Target, a nucleotidyltransferase from Dyadobacter: MNKLEMYKEAIVKLCRAHKVKSLYAFGSVLTDRFDADSDIDLIVDFTPMQVEDYADNYFDFKFSLQDIFKRPVDLLEEKAIKNPYFLQNINKQKQLVYGQ

Starting binder, an 85-residue minibinder: DEEEELLAQMTPEEIEEERRIFRRMFRKFLPVLMRLARQLGMNRRQFRRFLREAAGLYLIIVRMHFPALYREYARFTRREFRRLM

Here is the predicted structure of the unmutated complex.
Amino acid sequence: MNKLEMYKEAIVKLCRAHKVKSLYAFGSVLTDRFDADSDIDLIVDFTPMQVEDYADNYFDFKFSLQDIFKRPVDLLEEKAIKNPYFLQNINKQKQLVYGQ
Amino acid sequence: DEEEELLAQMTPEEIEEERRIFRRMFRKFLPVLMRLARQLGMNRRQFRRFLREAAGLYLIIVRMHFPALYREYARFTRREFRRLM
Repeated sequence: MNKLEMYKEAIVKLCRAHKVKSLYAFGSVLTDRFDADSDIDLIVDFTPMQVEDYADNYFDFKFSLQDIFKRPVDLLEEKAIKNPYFLQNINKQKQLVYGQ
Repeated sequence: DEEEELLAQMTPEEIEEERRIFRRMFRKFLPVLMRLARQLGMNRRQFRRFLREAAGLYLIIVRMHFPALYREYARFTRREFRRLM
């Protein structure tokens, strides 16, 4: 019943086009607290790519997702999360959207 | 500090190669960022906010991929984004 299910096909197409290995959702999008002012919280892991391609790929993916959802998307790279307790809490609550 | 420890493990040739990779990443990124800004139809105030937010996200990417020279690359990045504003 969430927005992720509504746009699943479009999200899958974007993930294939942007070298996404896995995409997870967390936060309010998975709950009844999600409302018109809520951001979409996602965690991404990309397949290997040349380092010089990373930033343009990341930004194009993020803004393409925002165009689908018509709201801000907070797109986190799992490898950039340094707080182990934050990561542990997300891992308990996250839902797979694409990949494994 | 951690940056100094990482740098101590690099040859001058490795450092220069990292600089070349960083410059290529910035050159590929900037046209994409400008295209996104045009597609969103921003006024000048919205554009400045967009650039400030983009710089923050870009610096997370820079820290992730270029930790040994992060301070140098952050100074460059902040300077370039200010010039666009």

The site was a mostly helical surface of the target, with a hydrophobic stretch (V51, Y54, A55, Y58, F59, F63) bordered by charged residues (E52, D53, D56, D60, K62). Binder helix 2 ran along it from I21 to L40, forming salt bridges from its R24, K28 and R35 to target E52, D53 and D60, respectively. Binder helix 3 covered the aromatic residues and reached target E77, K79 and A80 through M64, while F66, in the following loop, rested on target V51.

All structures and outcomes described here are model predictions, and none was checked by experiment. Substitutions refer to the binder, and each design was compared with its parent, the best design up to that point.

## Design 1: R24->A and L57->E

With R24->A and L57->E, the design was superior to the starting binder by the score. In helix 2, A24 still touched target E52 but gave up the arginine's salt bridge. In helix 3, E57 kept the leucine's contact with target F59 and replaced simple packing against target K62 with a salt bridge. Elsewhere, binder I21 gained target E52, binder Y58 gained target F59, and binder M64 lost target K79.

Glutamate plausibly suited a position between an aromatic ring and a lysine, since its methylenes can pack while its carboxylate pairs with the charge. The two effects were not separated, and both substitutions were carried forward.

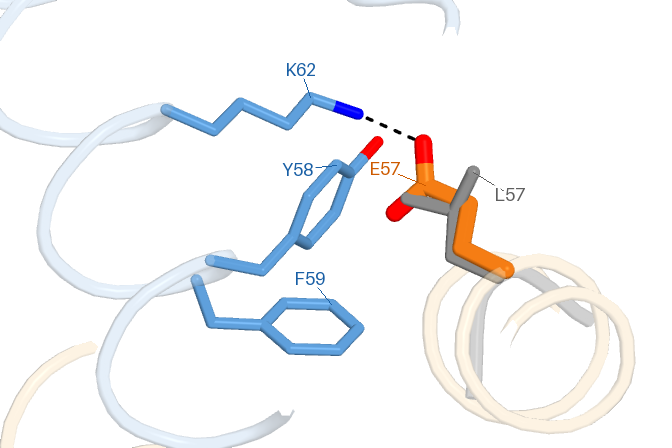
L57->E near target Y58, F59 and K62, with the old side chain in gray, the new one in orange and target residues in blue. The close-ups each come from a single predicted structure, whose polar contacts are dashed; some don't hold up in repeat predictions, and the text doesn't count them.

## Design 2: L33->I and A54->R

The combination of L33->I and A54->R was strongly disfavored by the calculation. In the parent, both binder residues lay against target F59, one from each helix. I33 had no consistent contact with the target, R54 only grazed F59, and the binder shifted on the site. A long, charged side chain in place of alanine may have been hard to accommodate beside the ring, but the β-branched isoleucine could also have contributed.

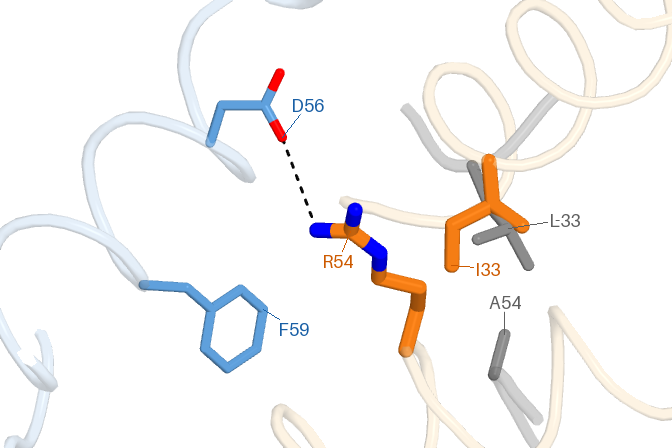
A54->R and L33->I near target D56 and F59, with the old binder superposed on the new pose.

## Design 3: F66->Y

F66->Y gave what was expected to be a much weaker binder. The tyrosine rested on target V51, as the phenylalanine had, but binder I21 and A24 both lost touch with target E52. The added hydroxyl may have been poorly tolerated in these nonpolar surroundings, although the modest contact changes did not readily explain so large a penalty.

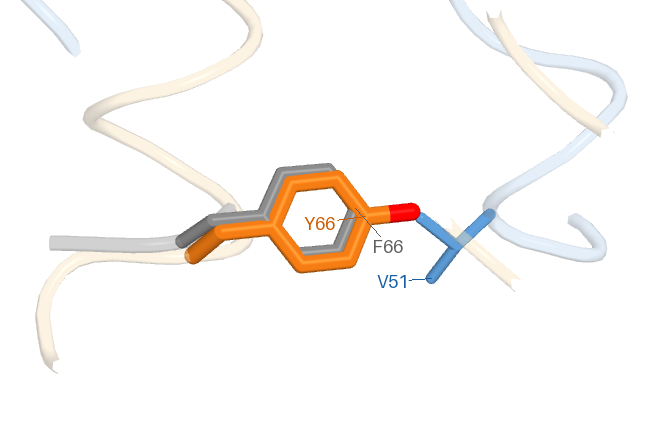
F66->Y beside target V51.

## Design 4: M64->A

The M64->A design was far inferior by the score. Binder M64 had extended from helix 3 to target Y54, E77 and A80, whereas alanine made no lasting contact. Because this was the only substitution, it suggested that the reach of methionine mattered for holding this edge of the site.

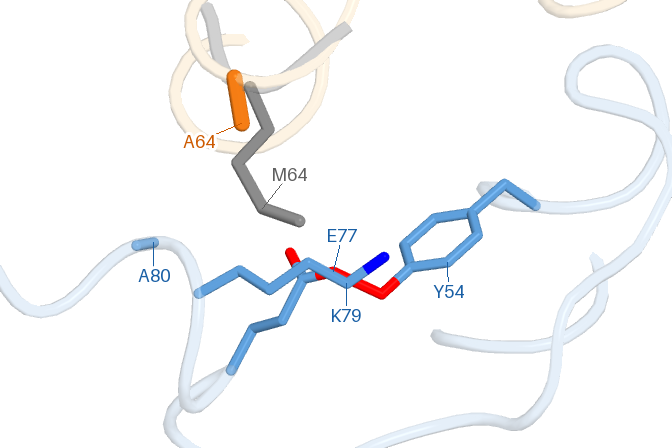
M64->A with target Y54, E77, K79 and A80.

## Design 5: F50->L and E57->H

The calculation heavily disfavored F50->L together with E57->H. Binder L50 remained against target F63, though with a smaller, nonaromatic side chain. Binder H57 formed hydrogen bonds to target Y58 and E77 and packed against target Y58 and F59, but the salt bridge to target K62 was gone. The new hydrogen bonds apparently did not make up for the lost charge pair, the lost phenyl ring, or both.

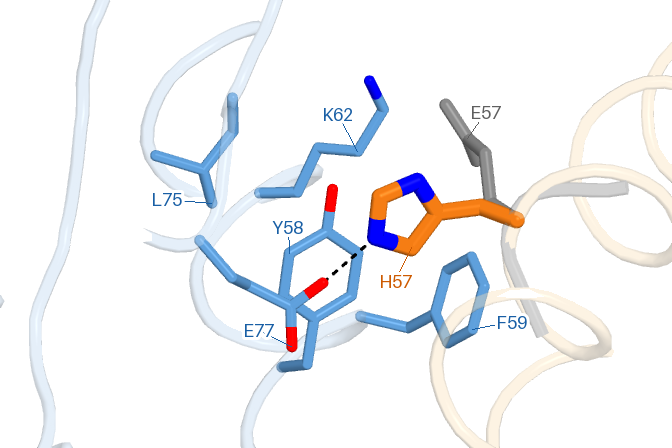
E57->H among target Y58, F59, K62, L75 and E77.

## Design 6: K28->L and A54->M

Pairing K28->L with A54->M produced a design predicted to be a much weaker binder. No reliable binding pose was obtained, so the new contacts could not be assessed. In the parent, binder K28 had lain among target E52, D53 and D56, with a salt bridge to D53, and leucine offered nothing to complement that acidic patch. Methionine also added bulk where binder A54 had met target F59. Either change might have been responsible.

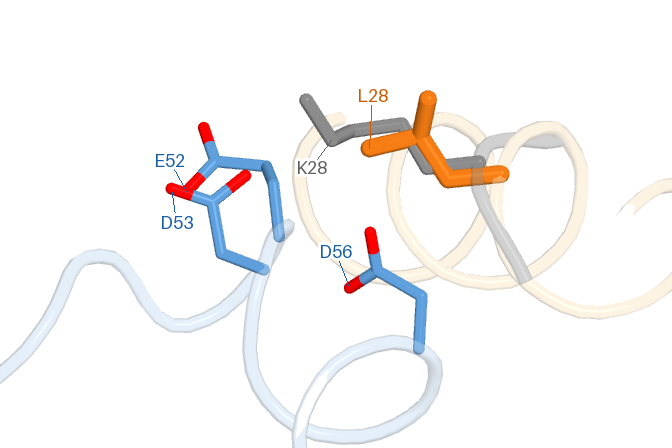
K28->L near target E52, D53 and D56, with the variant superposed on the parent's pose.

## Design 7: E57->I

On its own, E57->I was far inferior to the parent by the score. The isoleucine packed against target Y58 and F59 but could not form the salt bridge to target K62. Binder M64 regained target K79, while binder A24 lost target E52. Extra hydrophobic contact thus seemed a poor exchange for the charge pair, a reading consistent with the leucine and histidine designs, which also lacked it.

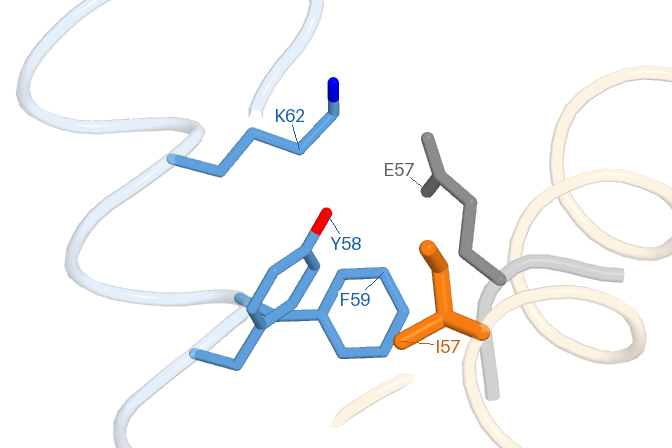
E57->I with target Y58, F59 and K62.

## Design 8: F29->H and L33->F

F29->H with L33->F was markedly disfavored by the calculation. Binder H29 retained the phenylalanine's contacts with target A55 and F59 and added packing and a backbone hydrogen bond with target D56. Binder F33 stayed on target F59, which gained binder I61 as a neighbor and lost binder A54. A more polar ring at 29 or a larger one at 33 may have disturbed the fit around F59, despite the added hydrogen bond.

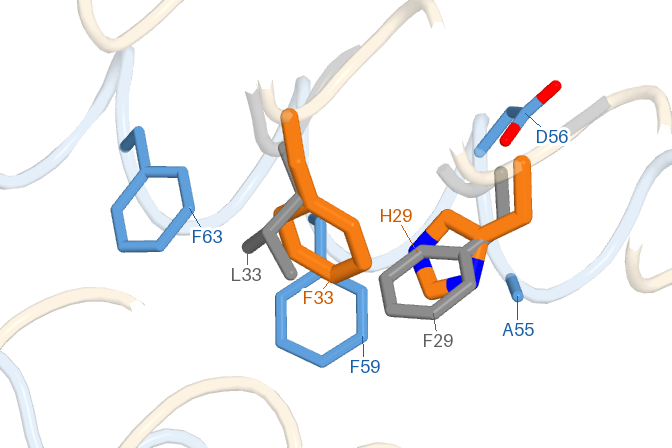
F29->H and L33->F with target A55, D56, F59 and F63.

## Design 9: H65->M

The design carrying H65->M was expected to be a far weaker binder. At the end of helix 3, binder H65 had packed against target V51 and Y54; with methionine, the binder could not be placed with confidence. The flat imidazole ring may have supplied a shape or polarity that a flexible thioether chain could not, but there was no dependable structure to support this.

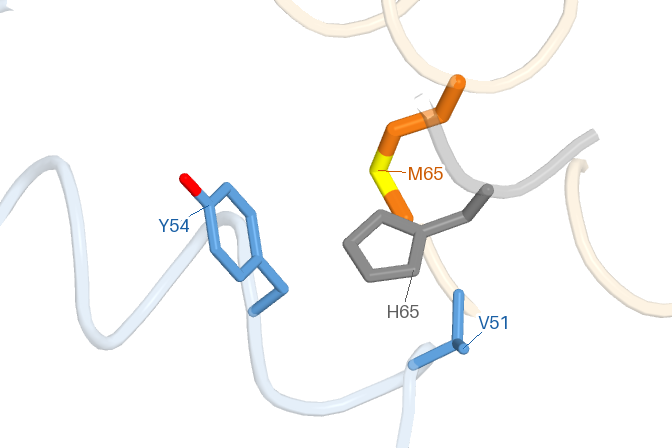
H65->M near target V51 and Y54.

## Design 10: M64->P

By the score, M64->P was greatly inferior. Proline touched target A80 but did not reach the methionine's other partners, Y54 and E77. Binder L33 gained target F63 and binder E57 gained packing and a hydrogen bond with target Y58, while binder A54 lost target F59. As with alanine, the missing reach was a likely cause, and proline may also have strained helix 3 because it lacks a backbone amide hydrogen.

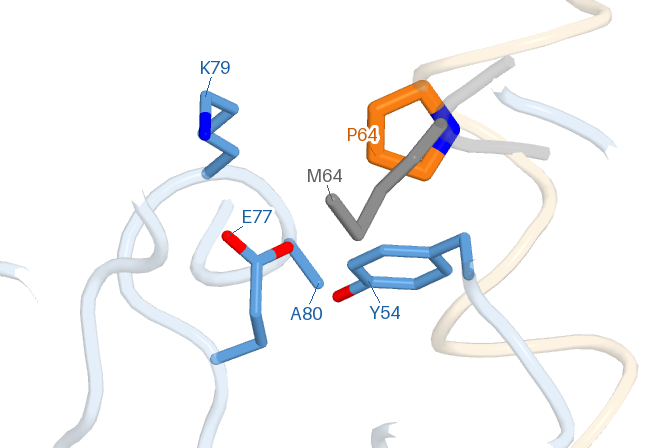
M64->P with target Y54, E77, K79 and A80.

## Design 11: A54->M and F66->L

The calculation strongly disfavored the pair A54->M and F66->L. Binder M54 lay against target F63 rather than F59, and binder L66 no longer held the loop's contact with target V51. Every design with a larger residue at 54 had fared poorly, which hinted at limited space there, but each had also carried a second substitution.

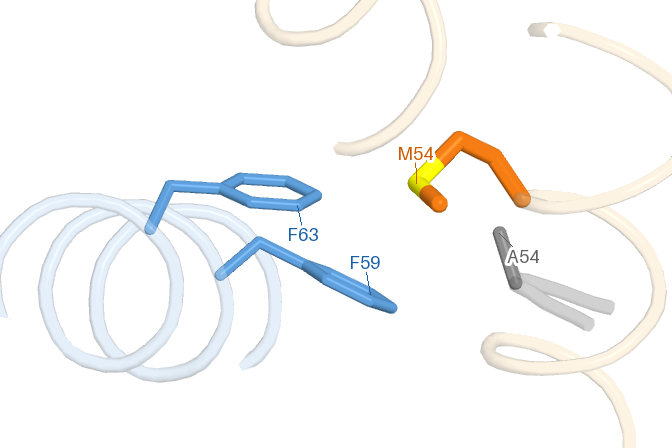
A54->M with target F59 and F63.

## Design 12: F29->Y and F66->L

A much weaker binder was predicted when F29->Y was combined with F66->L. The model did not settle on a trustworthy pose. In the parent, binder F29 had covered target A55 and F59, and binder F66 had covered target V51. Tyrosine, like histidine before it, brought polarity to position 29, and leucine removed the ring at 66; their individual costs remained unknown.

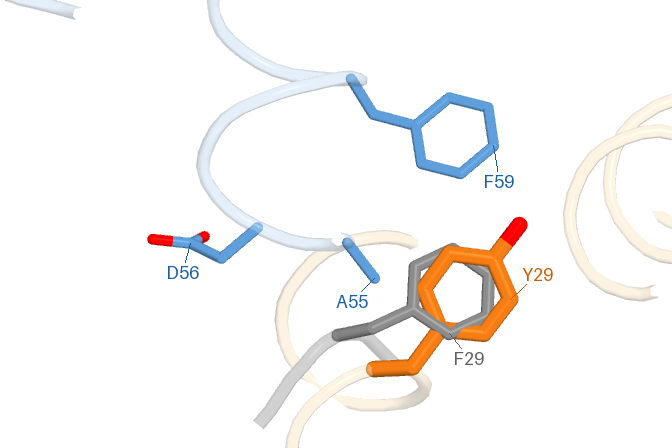
F29->Y near target A55, D56 and F59.

## Design 13: M64->Y

M64->Y left the design far inferior by the score. The tyrosine contacted target K79 and A80 but missed Y54 and E77, and binder A54 lost target F59. Size alone was therefore not enough at this position. Alanine, proline and tyrosine had all lost target Y54 and E77, suggesting that a long, flexible, unbranched side chain was best able to reach them.

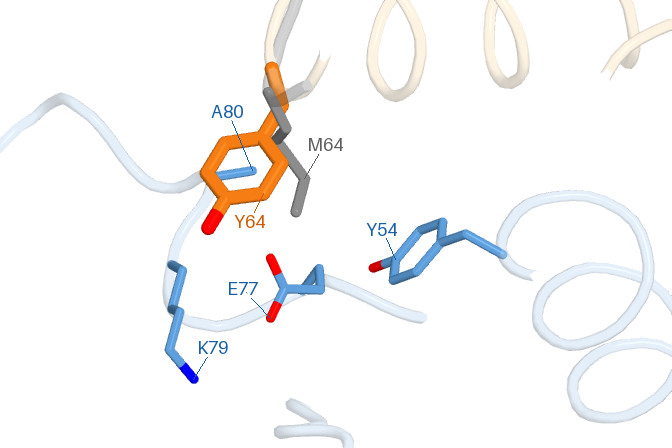
M64->Y with target Y54, E77, K79 and A80.

## Design 14: P31->R and Y58->F

P31->R together with Y58->F was favored by the calculation. Neither proline nor arginine at binder position 31 made a persistent target contact. Binder F58 kept the tyrosine's contact with target A55 but not that with target F59, and binder K28 lost target E52.

These contacts did not account for the gain. Removing a proline may have stabilized helix 2, arginine may have complemented the acidic surface at a distance, or phenylalanine may have suited a nonpolar setting better than tyrosine. Both substitutions were carried forward.

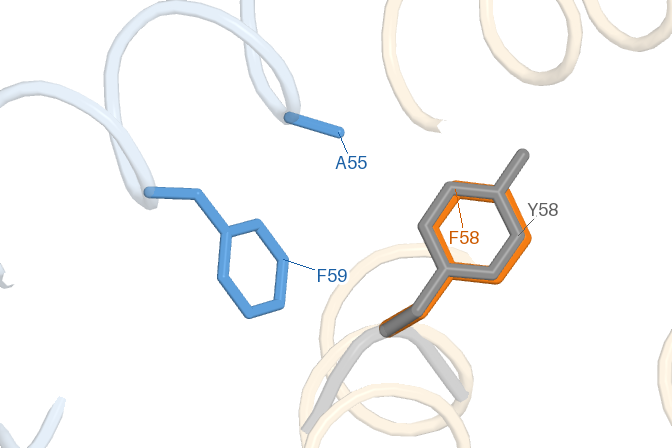
Binder Y58->F with target A55 and F59.

## Design 15: R20->Q and L36->F

With R20->Q and L36->F, the design was comparable to the parent by the score. Binder position 20 had no regular contact with the target before or after. Binder F36 kept the leucine's packing against target F63 and also touched target D60.

Binder V32 gained target D60, M64 gained target K79, and L33 moved from target F59 to F63, while binder F29 lost target A55 and L40 lost target F63. The larger ring appeared to redistribute the packing without a net benefit, and neither substitution was kept.

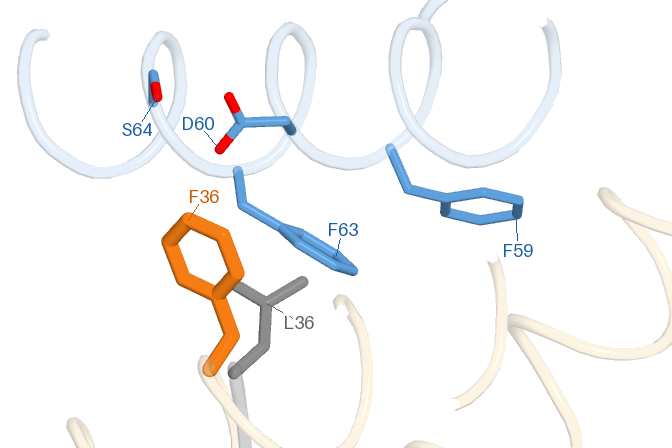
L36->F with target F59, D60, F63 and S64.

## Design 16: L36->R

The single substitution L36->R was expected to give a stronger binder. Like leucine, binder R36 packed against target F63, but it also formed a hydrogen bond to that residue's backbone and a salt bridge to target D67. Binder K28 gained target D56, and binder V32 moved from target D56 to D60 and F63. Binder F29 lost target A55, and L33 lost target F59.

Arginine probably succeeded by preserving nonpolar contact along its chain while adding polar partners at its tip, which neither leucine nor phenylalanine could do. It was retained.

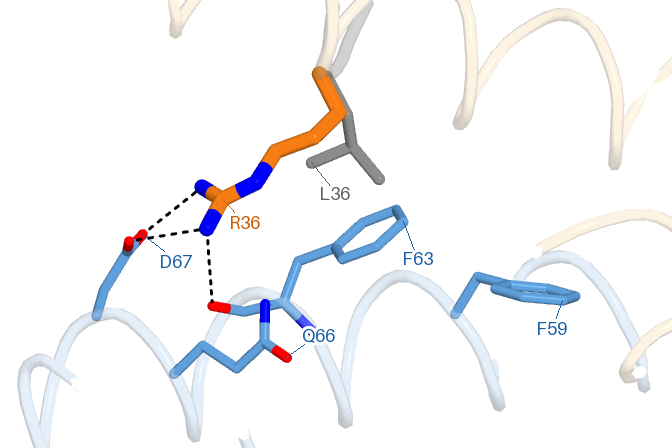
L36->R with target F59, F63, Q66 and D67.

## Final design and site preferences

Design 16 was the best overall. It carried R24->A, P31->R, L36->R, L57->E and Y58->F, had a confidently modelled interface, and was far superior to the starting binder by the score.

Final binder: DEEEELLAQMTPEEIEEERRIFRAMFRKFLRVLMRRARQLGMNRRQFRRFLREAAGEFLIIVRMHFPALYREYARFTRREFRRLM

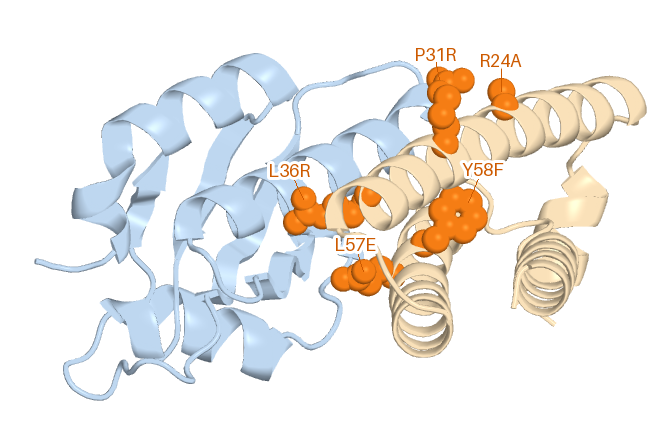
The final complex, with the target in pale blue, the binder in pale orange and side chains that differ from the start as orange spheres.

The predictions favored a closely fitted hydrophobic center. Binder F29, A54 and F58 surrounded target F59, while V32, L33 and F50 covered target F63, and M25 and I61 lay over target A55. Single substitutions gave the clearest support for a flexible methionine at binder position 64, reaching target Y54, E77 and A80, a histidine at 65 against target V51 and Y54, and a phenylalanine at 66 against V51.

Around that center, the calculation favored side chains that could both pack and pair with a charge, notably binder E57 with target K62 and binder R36 with target D67. Binder K28 and R35 maintained salt bridges to target D53 and D60, whereas the bridge from binder R24 to target E52 appeared dispensable.

The changes to avoid, according to these predictions, were shortening or stiffening the binder side chain at 64, exchanging the acid at 57 for a hydrophobe, replacing the ring at 65 with methionine, and adding a hydroxyl at 66. Bulk at 54, polar rings at 29 and replacements at 28, 33 and 50 were also disfavored, though only in pairs. Additional hydrogen bonds did not rescue designs that altered the central packing or gave up the salt bridge to target K62.